# Changing a minibinder against a Rhodobacterales general stress protein

The starting design is a 63-residue minibinder with three helices, the second and third of which lie against the target, a general stress protein from Rhodobacterales with an FMN-binding split barrel domain.

Target sequence: MKDHQTRTETAETFWKRMEDVTAGMLLTEAHDFVPMSHQVDPEAGMLWFITSKGTTAHKAAMEKRDSHFLVAERDAKIYAHVSGTLSEVNDPAKLDEIWSRVAAAWFEEGREDPDVRLIGLRPANAEIWFTDGGAKFLYEMAKSVTTDATPDLGSHEHLTF

Starting design: SREELLKKYFTPERRKIAKSFAYQAAENLGAKKEDKKLYQAVAYFILDKMISILKSMGVIVNE

This is the structural model for those sequences.
């Protein structure tokens, strides 16, 4: 972590790279990790997800659980662990906005499916590696597994939101 | 040991899912399946992170 990089600059880079991530793994109510495609909203400070009524992700959001989202994507140049609070948001305008970004094929009745639910993860903290996607990154991860050492991956940031 | 931690924090079905995700994440990070040692080690890095998260939450199975 470089002392002269501001929290604002780190957060801006985080949101930009997260926009290029296609999916991550969200910890759900059943204490399992499920693949979810997020939509970034830096202005609201939210990672948005569209889900169905009654899924484990929806149940976790209704319970306002502390939750975790893991992303790992070479082309987006990011590996991150995001922790925060998951919640269901009843905001039809926001749902319409987020829906327009995602494929309607998720629901049998499309946008008007009564089972559509908008949930959001409000990040509190993230442990982030901004990676160049090179082979050194992978070997440092492998080395850390065998030696319990923190990998030397270049830009390693702890972001508090 | 990783095997002991996996049994402590994951049911058998969840272990399969967690391992599947960890290897998929290794591929997303660019670890090639033909380099089996690197592929496994990168997947274990991810899996150890998942274990650490559940441990920090105090989630234990089969108590």
């Amino acid at each position: 972590m470089k002392d002269h990089q501001t929290r604002t600059e780190t957060a801006e880079t985080f949101w930009k790279r997260m926009e290029d991530v296609t999916a991550g793994m969200l910890l759900t109510e059943a204490h399992d990790f499920v693949p979810m495609s997020h939509q970034v909203d830096p202005e609201a400070g939210m990672l948005w997800f569209i889900t169905s009524k009654g899924t484990t992700a929806h149940k976790a959001a209704m319970e306002k659980r502390d939750s975790h989202f893991l992303v790992a994507e070479r082309d987006a140049k990011i590996y991150a662990h995001v922790s925060g609070t998951l919640s269901e948001v009843n905001d039809p305008a926001k749902l319409d906005e987020i829906w327009s970004r995602v494929a309607a094929a998720w629901f049998e009745e499309g946008r008007e499916d009564p089972d559509v639910r908008l949930i959001g993860l409000r990040p509190a903290n993230a442990e982030i590696w901004f990676t160049d996607g090179g082979a050194k990154f992978l070997y440092e991860m492998a080395k850390s597994v065998t030696t319990d050492a923190t990998p030397d991956l270049g830009s390693h940031e702890h972001l508090t939101f | 040991s990783r095997e002991e931690l996996l049994k402590k924090y994951f049911t058998p079905e969840r272990r399969k899912i967690a391992k599947s995700f960890a290897y998929q994440a290794a591929e997303n990070l660019g670890a090639k399946k033909e380099d089996k040692k690197l592929y496994q080690a990168v997947a274990y890095f991810i899996l150890d992170k998942m274990i650490s998260i559940l441990k920090s939450m105090g989630v234990i199975v089969n108590e």

All structures and binding effects described here are computed, and none is measured.

Binder F21, I46 and I53 rest on the target's strands, where binder K49 forms a salt bridge with target E127. Binder L29, L38, A41, V42, Y44 and F45 meet a helical stretch of the target from F137 to V145. Binder N28 makes a backbone hydrogen bond with target R74, while binder R14 reaches the target loop spanning A30 to F33.

Each variant is built on the running best and compared with it. Its changes carry forward only if it takes that place.

## 1. R14Q and I46F

Binder R14 hydrogen-bonds to the backbone of target A30 and touches target D32, while binder I46 rests on target Y79. The predicted verdict on this variant is stabilizing for binding, and it becomes the running best.

Binder Q14 bonds to the backbone of target H31 and touches target F33, and binder F46 spans target A72, Y79 and M141. The ring may fill the space between strands and helix better, though either change could supply the gain.

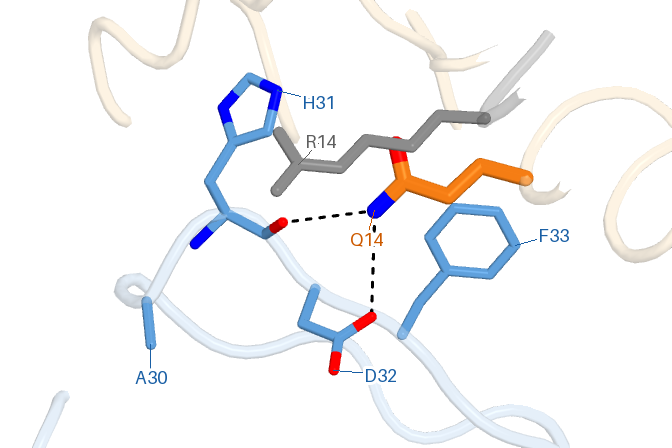
R14Q beside target A30, H31, D32 and F33, with the old side chain gray, the new one orange and target residues blue. Here and below, any dashes link polar atoms that lie close in one sampled model; the text follows the consensus of the predictions, so the two can differ.

## 2. Q14W and I17L

Binder Q14 contacts target H31 and F33, and binder I17 grazes target M25, F33 and P35. Together, the changes are predicted to weaken binding to the target.

Binder W14 keeps the backbone hydrogen bond but leaves target F33, and binder L17 has no lasting partner. The pair probably fits this loop less closely.

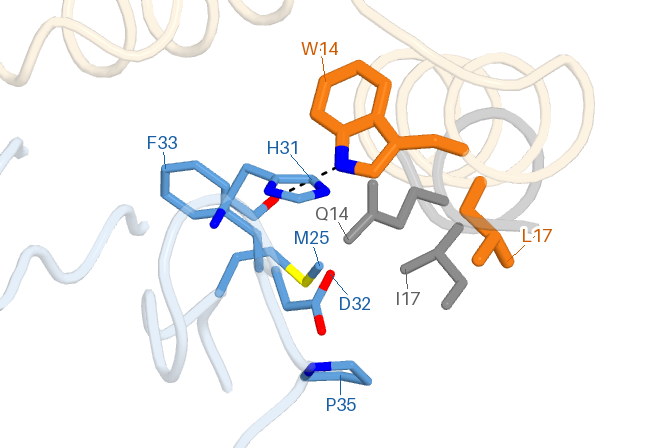
Q14W and I17L near target M25, H31, F33 and P35.

## 3. L38K and I60V

Binder L38 lies against target L138, and binder I60 brushes target H31. Following these changes, the binder is expected to bind less tightly than the running best.

Binder K38 still meets target L138, and binder V60 gains a backbone hydrogen bond to target H31, but binder K49 loses its bond to target H81. Lysine may be a poorer partner for the nonpolar helix surface.

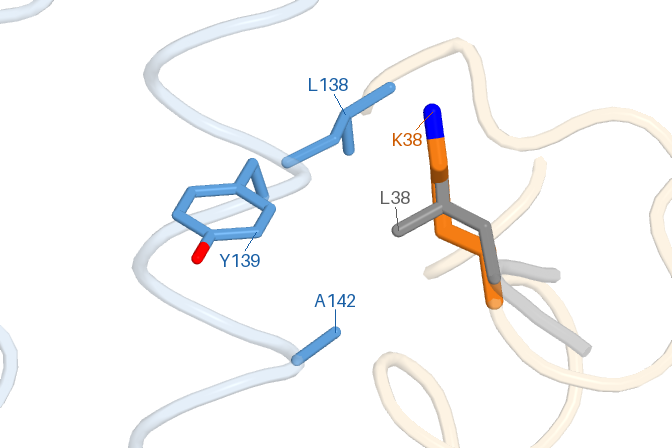
L38K beside target L138, Y139 and A142.

## 4. L29K and F46R

Binder L29 touches target A72, F137 and M141, and binder F46 touches target A72, Y79 and M141. The computed verdict is strongly destabilizing for binding.

No reliable bound arrangement emerges. A likely cause is the cost of burying positive charges in a hydrophobic patch.

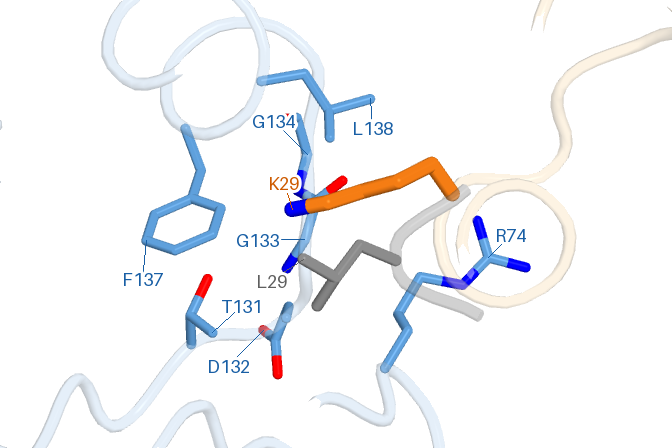
L29K, overlaid on the earlier design's pose, near target R74, F137 and L138.

## 5. A31G and V61I

Binder A31 grazes target L138, and binder V61 rests on target H31. These changes greatly weaken predicted binding.

The new residues keep those contacts, but binder N28 loses its hydrogen bond to target A72 and binder F45 leaves target P151. Glycine may loosen the binder's loop, although the contacts do not explain so large a loss.

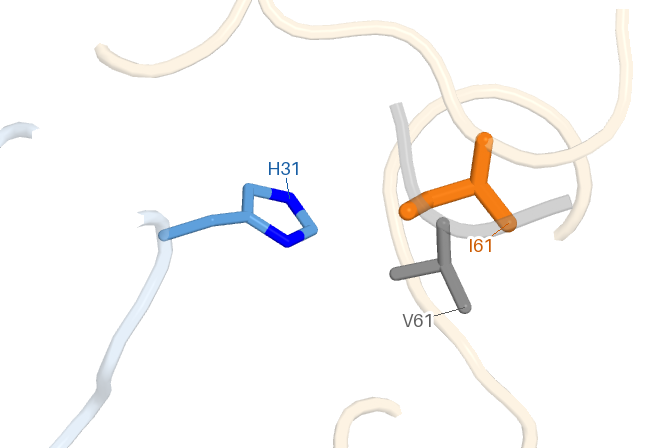
V61I beside target H31.

## 6. A41F and K49Y

Binder A41 faces target A142. Binder K49 lies across target L70 and H81, hydrogen-bonding to the histidine and pairing with target E127. With these changes, the binder is predicted to bind far less tightly.

The variant cannot be placed on the target with confidence. Tyrosine cannot form the salt bridge, and phenylalanine may crowd the target helix.

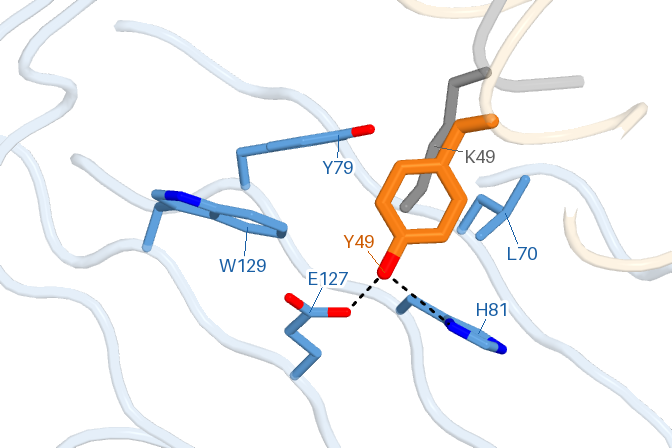
K49Y among target L70, Y79, H81, E127 and W129.

## 7. A31W, V42D and K49H

Binder A31 skims target L138, binder V42 touches target L138 and M141, and binder K49 engages target L70, H81 and E127. The modelled verdict is strongly destabilizing for binding.

The bound position is uncertain. Added bulk in the loop, an acid against nonpolar side chains and the loss of a dependable positive charge could each contribute.

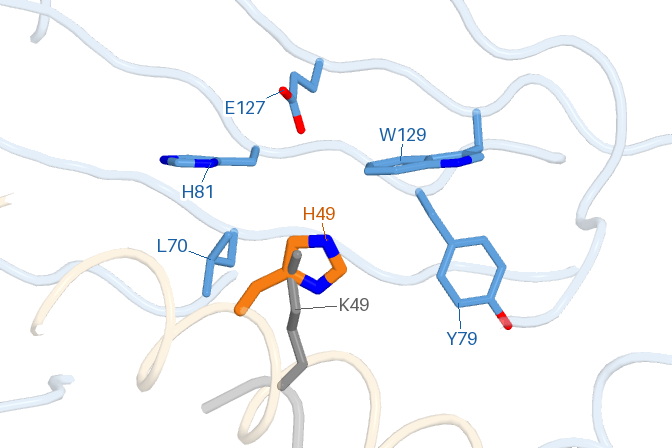
K49H near target L70, H81 and E127.

## 8. K19Y and Q40E

Neither K19 nor Q40 of the binder touches the target consistently. Changing them leaves predicted binding about the same, and the running best stays.

The new side chains also remain clear of the target, which probably explains the tolerance. Binder K49 loses its hydrogen bond to target H81 at no evident cost.

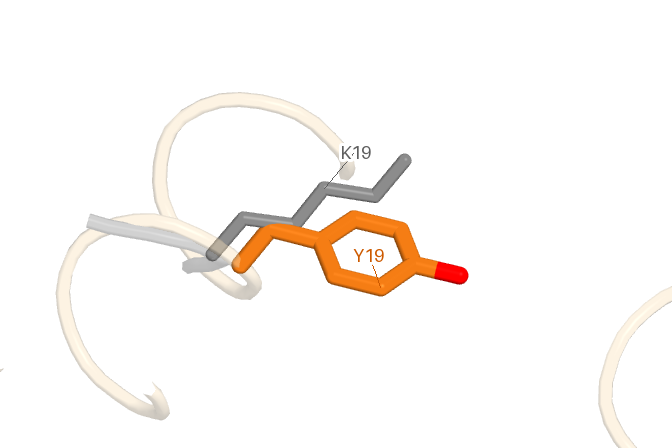
K19Y, with no target residue near enough to draw.

## 9. Q14H, N28L and A31K

Binder Q14 contacts target H31 and F33, binder N28 hydrogen-bonds to the backbone of target A72 and R74, and binder A31 grazes target L138. After these changes, the binder is expected to bind much less tightly.

No dependable complex results. Leucine lacks asparagine's hydrogen-bonding amide, a plausible cause that cannot be separated from the other changes.

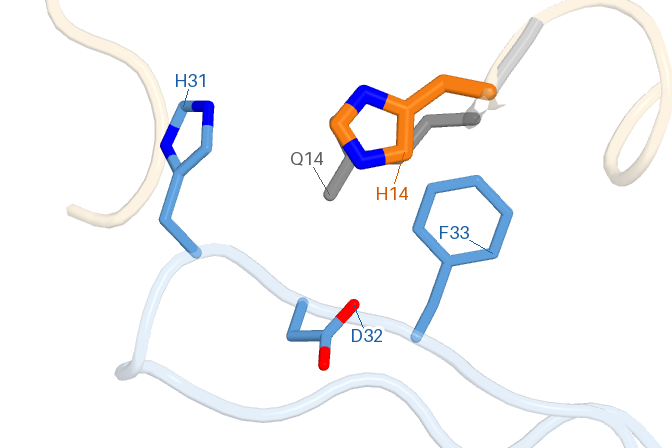
Q14H, superimposed on the earlier design's pose, beside target H31, D32 and F33.

## 10. F10Q and K49G

Binder F10 rests against target F33, and binder K49 meets target L70, H81 and E127. The predicted verdict is heavily destabilizing for binding.

The variant finds no convincing position. Glycine removes lysine's packing and charge, while glutamine gives up an aromatic contact, and either loss may matter.

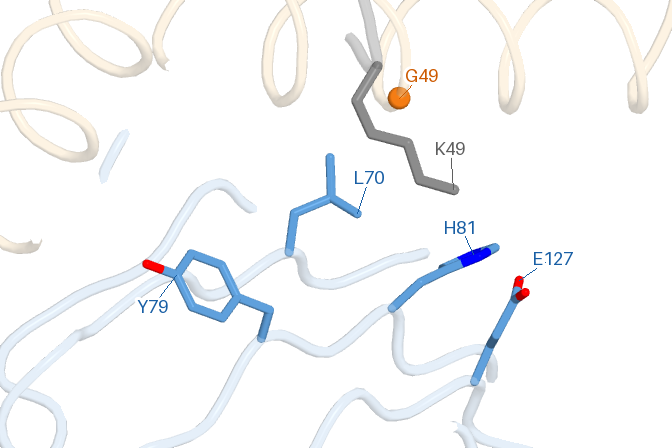
K49G beside target L70, Y79, H81 and E127.

## 11. F21W and E27D

Binder F21 covers target G24, M25 and L70, while binder E27 has no regular target partner. The pair is predicted to strengthen binding, and this variant becomes the running best.

Binder W21 lies on target M25 and L70, binder D27 stays off the interface, and binder L54 now touches target H31. The broader ring may cover the nonpolar strand surface better, but its effect is not isolated.

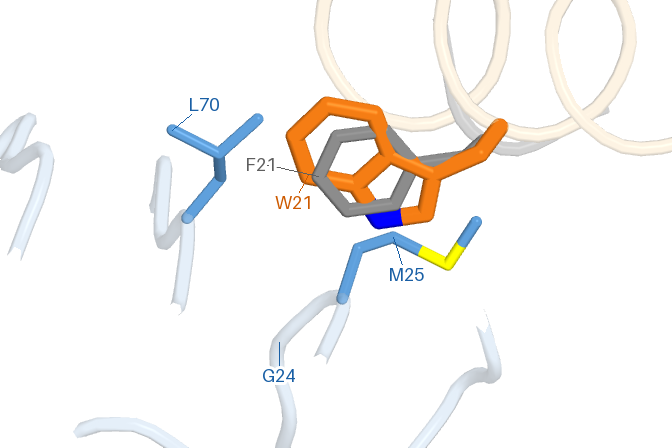
F21W against target G24, M25 and L70.

## 12. Q40E and Y44N

Binder Q40 makes no persistent target contact, and binder Y44 leans on target V145. Following these changes, the binder is expected to bind about as tightly as the running best, which is retained.

Binder E40 stays clear, and binder N44 only brushes target V145. The aromatic ring appears dispensable here.

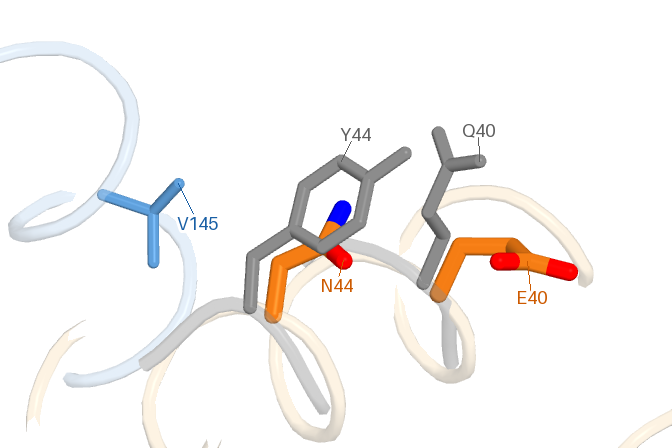
Y44N and Q40E with target V145.

## 13. K19Y, E34D and Y44S

Binder K19 and E34 lack regular target partners, while binder Y44 touches target V145. The computed verdict is strongly stabilizing for binding, and all three changes enter the running best.

Binder S44 still meets target V145, although binder F45 no longer does, and binder Y19 and D34 stay off the interface. Binder Y9 and F10 now reach target H31 as binder L54 leaves it. The binder may settle differently, but the contacts do not reveal which change is responsible.

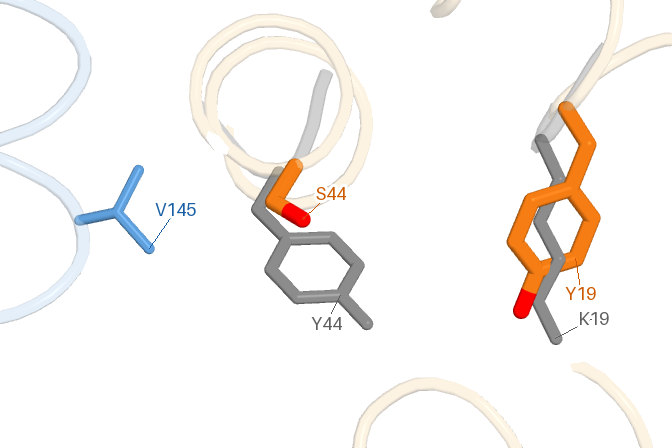
Y44S and K19Y with target V145.

## 14. A25E and N28I

Binder A25 lightly touches target A72, and binder N28 bonds to the backbone of target A72 and R74. These changes sharply weaken predicted binding.

No trustworthy placement emerges. Isoleucine's side chain cannot hydrogen-bond, and glutamate may be too large for the space that alanine occupies.

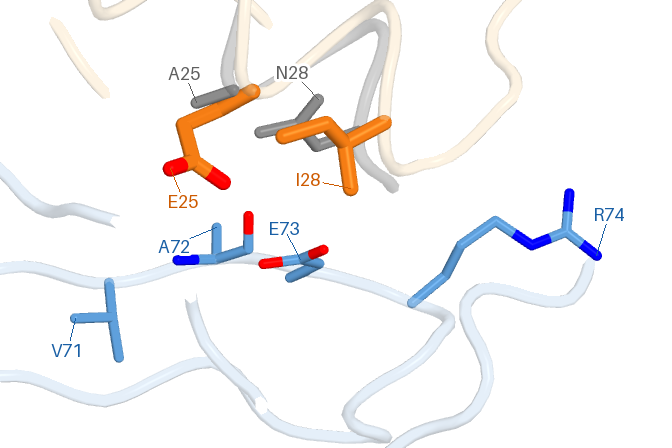
N28I and A25E, overlaid on the earlier design's pose, beside target V71, A72, E73 and R74.

## 15. A25L and A41Q

Binder A25 grazes target A72, and binder A41 sits against target A142. With these changes, the binder is predicted to bind far less tightly.

Binder L25 reaches target L70 and binder Q41 stays on target A142, but binder Q14 loses its bond to the backbone of target H31. Larger side chains at these close approaches may push the binder out of position.

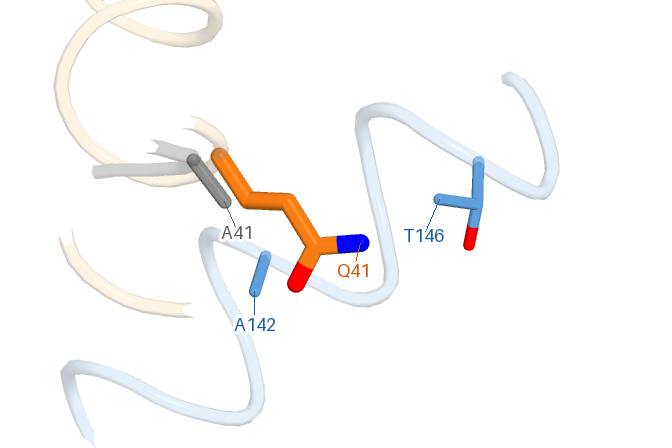
A41Q beside target A142 and T146.

## 16. F10W and Q14R

In the running best, binder F10 touches target H31 and F33, and binder Q14 hydrogen-bonds to target D32 and the backbone of target H31. The modelled verdict is strongly destabilizing for binding.

Binder W10 only skims target D32 and F33. Binder R14 forms a salt bridge with target D32 but lacks the backbone bond, and binder Y9 leaves target H31. The new charge pair apparently cannot offset a poorer fit to the loop.

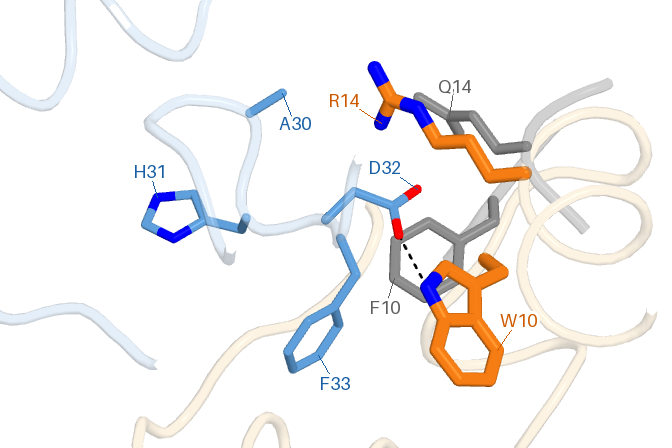
Q14R and F10W beside target A30, H31, D32 and F33.

## 17. N28Y, F45W and M57K

Binder N28 bonds to target A72 and R74, binder F45 nestles among target Y79, M141 and P151, and binder M57 touches target L27, T28, E29 and H68. The changes are predicted to weaken binding greatly.

The complex is too uncertain to assign contacts. The larger rings may crowd their sites, and lysine may suit methionine's packing role poorly.

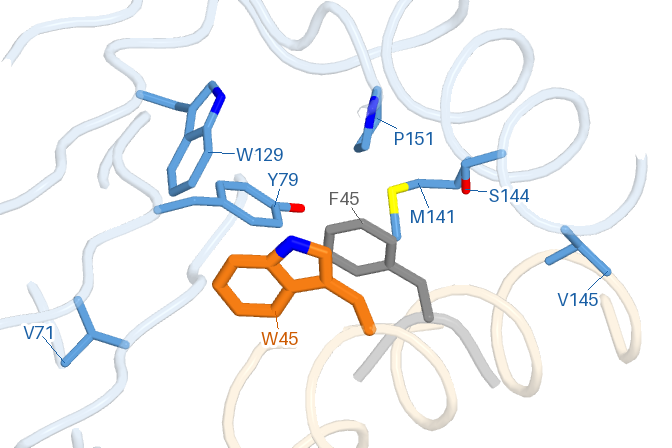
F45W among target Y79, W129, M141, V145 and P151.

## 18. Q14N and F46Y

Binder Q14 bonds to target H31 and D32, and binder F46 lies against target A72, Y79 and M141. Following these changes, the binder is expected to bind much less tightly.

Binder N14 keeps the bond to target H31 but misses target D32. Binder Y46 retains phenylalanine's partners, while binder Y9 and F10 leave target H31. The shorter amide may lack reach, and the added hydroxyl may be costly to bury.

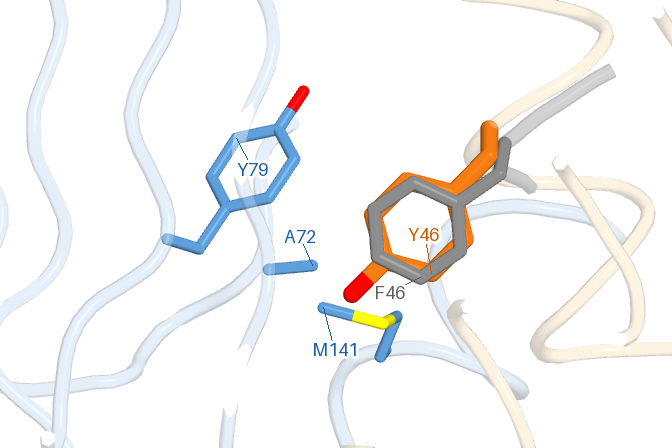
F46Y beside target A72, Y79 and M141.

## 19. L29F and A31L

Binder L29 contacts target A72, E73 and M141, and binder A31 rests on target L138. The predicted verdict is strongly destabilizing for binding.

Binder F29 leaves target E73 and M141 and spreads over target A72, R74, T131, G133, F137 and L138, while binder L31 stays on target L138. Binder Y9 and F10 lose target H31, and binder I17 loses target P35. Extra bulk at one end of the interface may disturb the other.

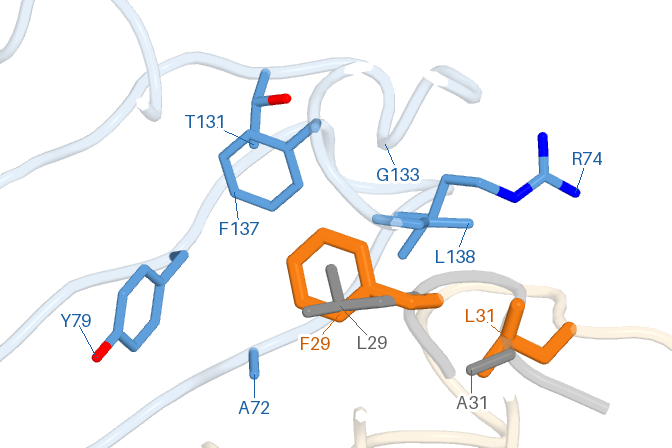
L29F and A31L near target A72, R74, T131, G133, F137 and L138.

## The resulting design

The overall best is variant 13, which carries R14Q, K19Y, F21W, E27D, E34D, Y44S and I46F. It is predicted to bind far better than the starting design, and its interface is modelled with confidence.

Final sequence: SREELLKKYFTPEQRKIAYSWAYQAADNLGAKKDDKKLYQAVASFFLDKMISILKSMGVIVNE

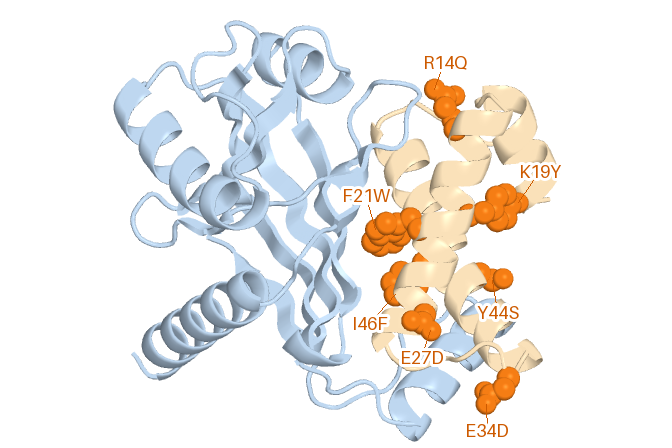
The whole final complex, with the target pale blue, the binder pale orange and side chains that differ from the start as orange spheres.

## What this target wants from a binder

Because every variant combines changes, preferences at single positions are inferences. The predictions favor a hydrophobic center, with binder W21 over target M25 and L70, and binder L29, F45 and F46 around target A72, Y79 and M141. Nonpolar binder L38 and V42 meet the target helix, while binder M50, I53 and M57 extend the packing around target L27.

They also favor well-placed polar groups: binder K49 by target H81 and E127, binder N28 along the backbone of target A72 and R74, and binder Q14 at target H31 and D32, with binder F10 against the same loop. Alanine is favored at binder positions 25, 31 and 41, and a small polar residue serves at binder position 44.

The predictions disfavor charge in the hydrophobic patch, replacement of those polar anchors, and added bulk at the alanines or at binder positions 10, 29, 45 and 46. They reward a fit that holds across the target's loop, strands and helix together over new contacts at any one site.